Nanobody mutations against a Nocardioides cyclic nucleotide-binding domain-containing protein

Target sequence: MSRTRIDTLRRLAPFSGCSDKELRRLDSLLDQAEVPAGKQLTAVGQHGTQAFVIVEGAAEARIGERHLASFGPGDVIGEMALLDRRASRVATVVTTAPTTVLVMDPRSFESVMAQFPSVARHIATVLAQRLRLADTAPASELAG

Starting nanobody, numbered sequentially along the chain: EVQLVESGGGLVQAGGSLRLSCVASGITISGSTLAWYRQPPGNERDWVATISGDSTAYADSVKGRFTVSRDNAKNTLYLQMNSLEPEDTATYYCWDNIARIWGQGTLVTVSS

All structures and binding outcomes here are computed predictions, and none comes from an experiment.

1. Briefly, what do Gly31Lys and Thr33Val do to predicted binding? They impair it greatly. In the nanobody's CDR1 loop, Gly31 grazes target Gln129 and Thr33 hydrogen-bonds to target Asp75. The candidate finds no reliable binding position. Valine lacks threonine's hydroxyl and lysine adds bulk, so either could be responsible.

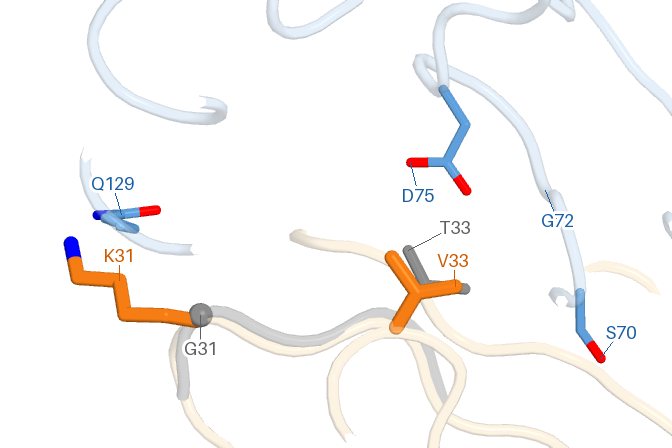
Gly31Lys and Thr33Val overlaid on the earlier pose near target Asp75 and Gln129, with old side chains gray, new ones orange and target residues blue. Only one of the repeated predictions is pictured each time, with dashes for its possible hydrogen bonds; a bond that most other predictions lack is treated as absent in the text.

2. With Thr33Asn and Ser52Ile, is modelled binding tightened or loosened? Much loosened, by the look of it. Thr33 and CDR2's Ser52 both hydrogen-bond to target Asp75, and without them no convincing complex emerges. Isoleucine cannot make that bond, and asparagine has a different reach, though their effects cannot be separated.

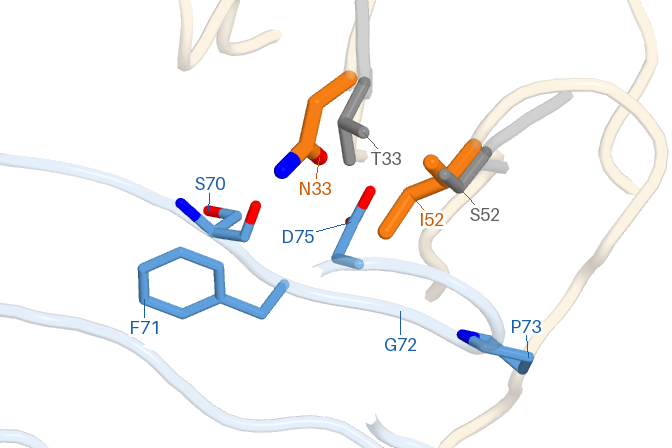
Thr33Asn and Ser52Ile overlaid on the earlier pose near target Gly72 and Asp75.

3. Can Trp95Tyr be regarded as beneficial for engaging the target? No, it is predicted to be highly detrimental. Trp95 in CDR3 rests against the target strand at His67, Leu68 and Ala69. With tyrosine the placement becomes uncertain, perhaps because one ring covers too little of this surface.

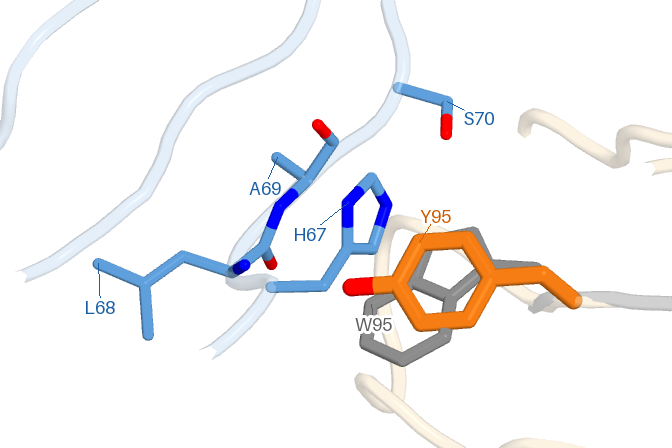
Trp95Tyr overlaid on the earlier pose beside target His67, Leu68 and Ala69.

4. If we introduce Arg100Gln, should we expect the binder to improve? Yes, improvement is expected. Arg100 in CDR3 only brushes target Leu68, whereas glutamine hydrogen-bonds to its backbone, and nanobody Ile98 gains contact with target Arg130. A shorter, neutral amide may fit this strand edge better. This candidate becomes the working design.

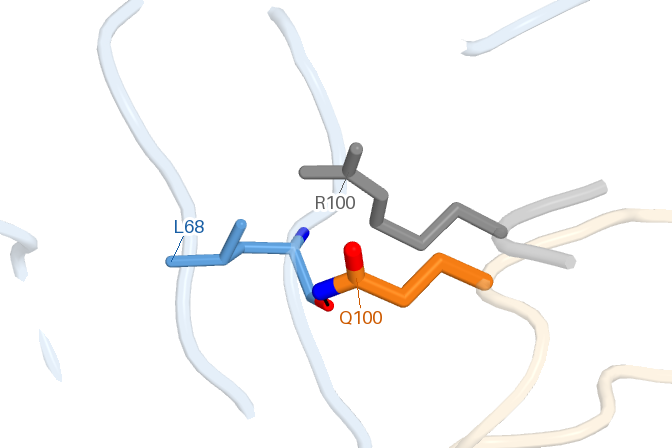
Arg100Gln beside target Leu68.

5. Does Thr33Ser do anything to predicted binding? Yes, it weakens it sharply. Serine keeps the hydrogen bond to target Asp75, but neighboring contacts shift. Nanobody Ser52 and Ile98 lose their packing against target Gly72 and Arg130, respectively. Meanwhile, nanobody Tyr37 settles against target Ser70, and the backbone of nanobody Asn97 bonds to Arg130. Threonine's methyl group may help seat the interface, since a hydroxyl alone seems insufficient.

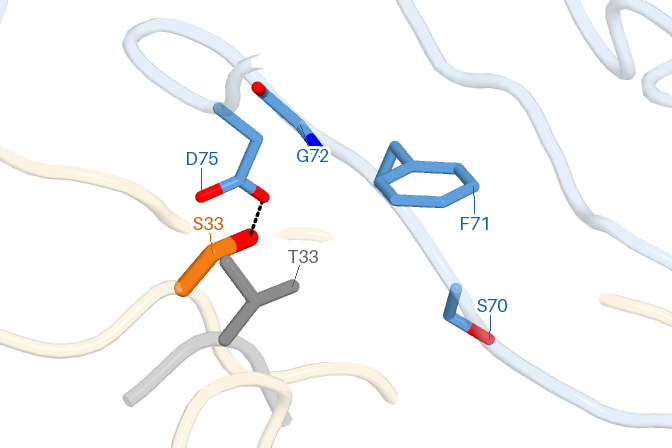
Thr33Ser near target Ser70, Phe71, Gly72 and Asp75.

6. In short, how do Thr33Asn and Asn97Tyr affect computed binding? They impair it severely. Thr33 bonds to target Asp75, while CDR3's Asn97 lies against target Ala69 and Ser70 and hydrogen-bonds to the Ser70 backbone. Replacing both leaves no dependable pose, plausibly because two polar anchors are disturbed together.

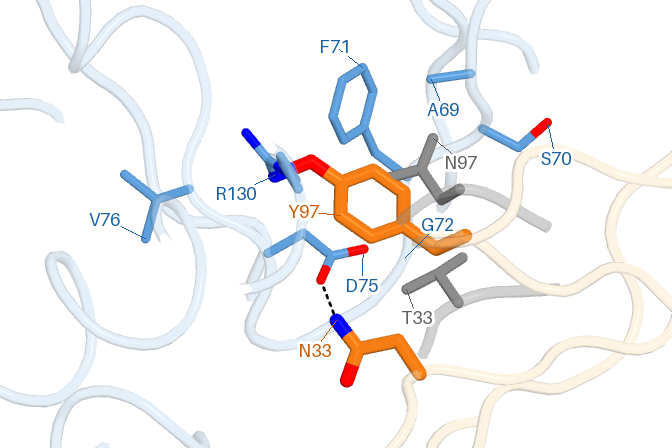
Thr33Asn and Asn97Tyr near target Ala69, Ser70 and Asp75.

7. Do Thr33Lys and Ala57His tighten or loosen the predicted interaction? They appear to loosen it greatly. Thr33 meets target Asp75, and CDR2's Ala57 sits against target Gly57. Lysine could in principle pair with aspartate, yet the candidate has no clear docking position. Either larger side chain may be too bulky.

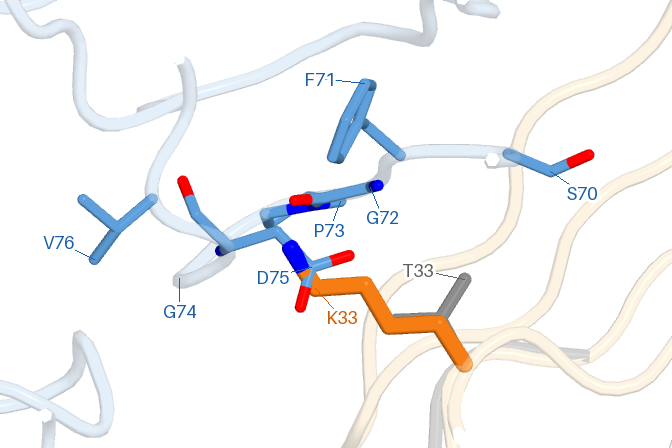
Thr33Lys overlaid on the earlier pose near target Phe71 and Asp75.

8. Can Ser55Ala be considered helpful? No, the prediction is strongly unfavorable. This CDR2 position touches target Pro73 as either serine or alanine, so the contacts do not explain the decline.

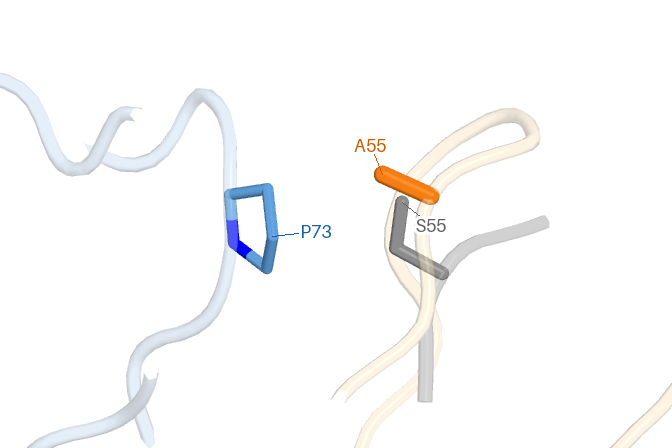
Ser55Ala beside target Pro73.

9. Should we expect Tyr58Val and Ile98Leu to improve the binder? Yes, better binding is expected. CDR2 position 58 has no lasting target contact before or after. In CDR3, Leu98 lies against the target helix at Gln129, Arg130 and Leu133, as isoleucine did, and nanobody Ser52 regains its starting hydrogen bond to target Asp75. Leucine's branching may suit the helix, but neither mutation can be credited alone. Both join Gln100 in the working design.

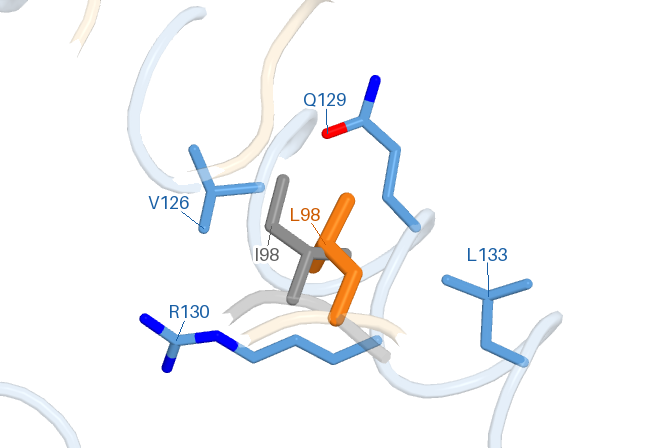
Ile98Leu beside target Val126, Gln129, Arg130 and Leu133.

10. Do Gly53Ile and Gln100Arg change modelled binding at all? Yes, they weaken it greatly. Gly53 in CDR2 makes no consistent target contact, while Gln100 bonds to the backbone of target Leu68. The candidate cannot be placed with confidence. Restoring arginine undoes an earlier gain, and isoleucine may also strain a loop that relies on glycine's flexibility.

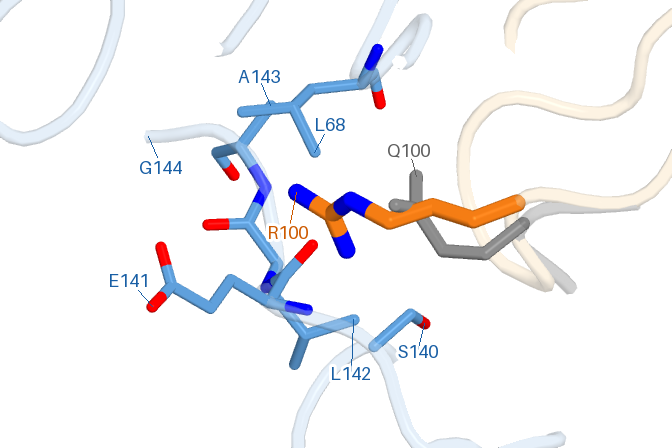
Gln100Arg overlaid on the earlier pose near target Leu68 and Glu141.

11. Briefly, what does Leu98Glu mean for predicted binding? It impairs it badly. Leu98 nestles against target Gln129, Arg130 and Leu133, and glutamate yields no trustworthy pose. Although Arg130 offers an opposite charge, this patch seems to need nonpolar packing, which its long side chains can supply.

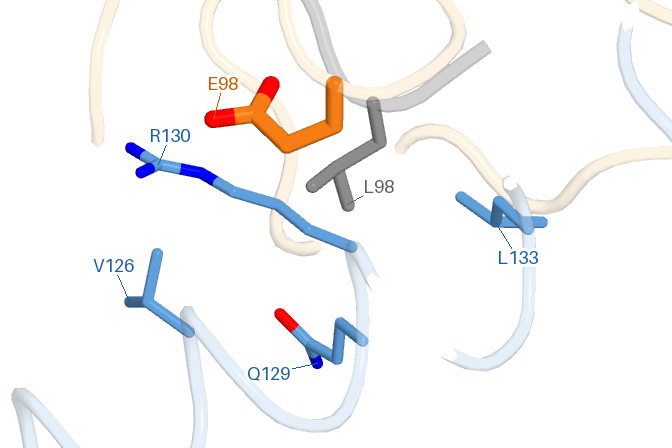
Leu98Glu overlaid on the earlier pose beside target Gln129, Arg130 and Leu133.

12. With Asn97Ile, is computed binding tighter or looser? Far looser, it seems. Asn97 both packs against target Ala69 and Ser70 and bonds to the Ser70 backbone. Isoleucine is similar in size but has no polar group, which may be why no settled arrangement appears.

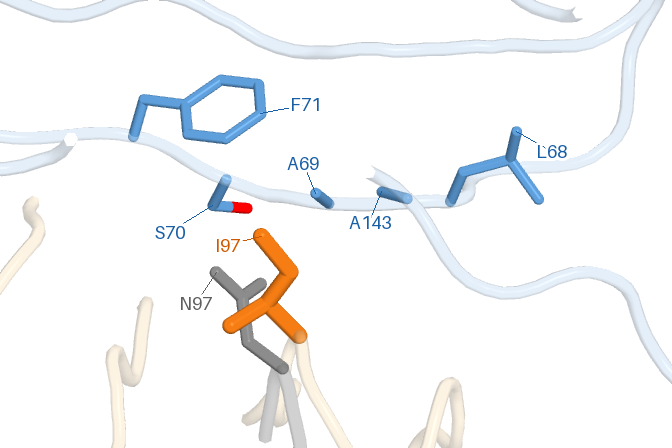
Asn97Ile overlaid on the earlier pose beside target Ala69 and Ser70.

13. Can Asn97Phe be regarded as beneficial? No, it is predicted to be very harmful. The ring cannot replace asparagine's hydrogen bond to target Ser70, and the complex is again poorly defined. Together with the isoleucine result, this suggests that extra nonpolar surface cannot compensate for the amide.

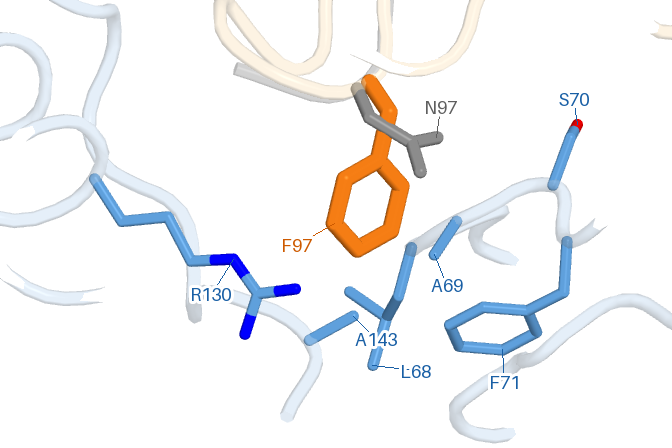
Asn97Phe overlaid on the earlier pose near target Ala69, Ser70 and Phe71.

14. If we introduce Ser52Asp and Ser55Gly, should we expect an improvement? No, expect a steep decline. Ser52 touches target Gly72 and bonds to Asp75, while Ser55 rests on target Pro73. No credible pose remains. Aspartate may repel Asp75, and glycine may loosen CDR2, but their shares are unknown.

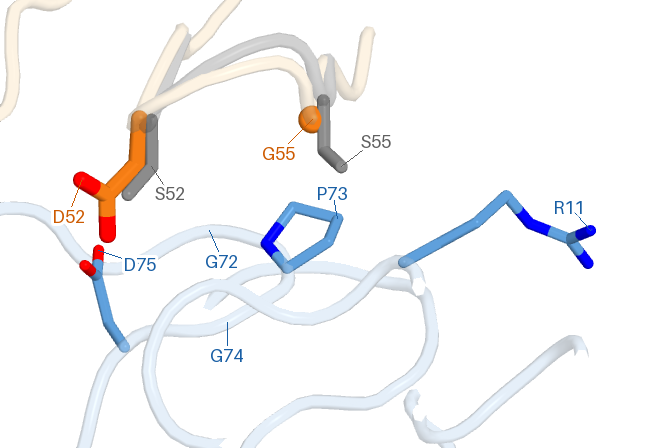
Ser52Asp and Ser55Gly overlaid on the earlier pose near target Gly72, Pro73 and Asp75.

15. Do Leu98Ile and Gln100Leu do anything to predicted binding? Yes, they weaken it substantially. Ile98 only skims the target helix that leucine packed against, and Leu100 trades the bond to target Leu68 for contact with Arg130. Nanobody Ser52 loses its bond to target Asp75. New contacts, from nanobody Thr33 to target Phe71 and from the nanobody's Asn97 backbone to Arg130, do not compensate. Earlier working designs tolerate Ile98, which points toward the loss of glutamine without proving it.

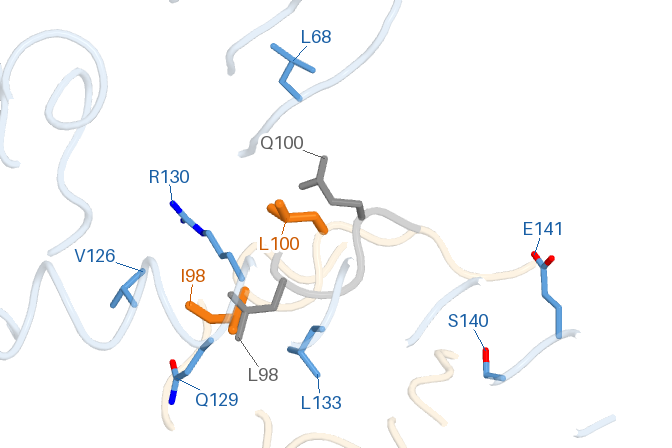
Leu98Ile and Gln100Leu near target Leu68, Arg130 and Leu133.

The best design overall is candidate 9, carrying Tyr58Val, Ile98Leu and Arg100Gln. It is predicted to bind far better than the starting nanobody, with moderate confidence in the modelled interface.

Final sequence: EVQLVESGGGLVQAGGSLRLSCVASGITISGSTLAWYRQPPGNERDWVATISGDSTAVADSVKGRFTVSRDNAKNTLYLQMNSLEPEDTATYYCWDNLAQIWGQGTLVTVSS

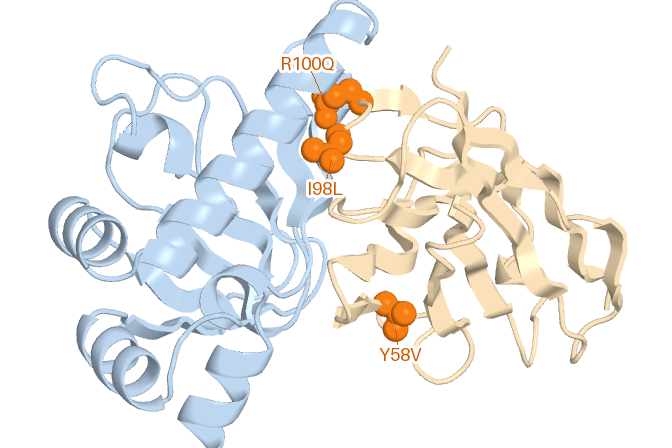
The final complex, with the target pale blue, the nanobody pale orange and side chains that differ from the start as orange spheres.

For this target, the predictions favor small hydroxyl-bearing residues facing Asp75 and the Gly72–Pro73 loop: nanobody Thr33, Ser52 and Ser55. Along the target strand from His67 to Ser70, they favor Trp95 for broad packing and the amides of Asn97 and Gln100 for backbone hydrogen bonds. Against the helix at Gln129, Arg130 and Leu133, they favor an aliphatic residue at nanobody position 98, leucine in the best design.

The nanobody framework also contributes. Tyr37 bonds to target Glu60 and Ser70, Trp47 covers target Ala58, Thr96 and Ala97, and Trp102 meets target His67. These positions are untested, as is CDR1's Ile27 against target Leu133.

The predictions argue against a negative charge at nanobody position 98, nonpolar residues at 97 and a return to arginine at 100. They also discourage trimming Thr33, Ser55 or Trp95, where even conservative mutations carry a large predicted cost.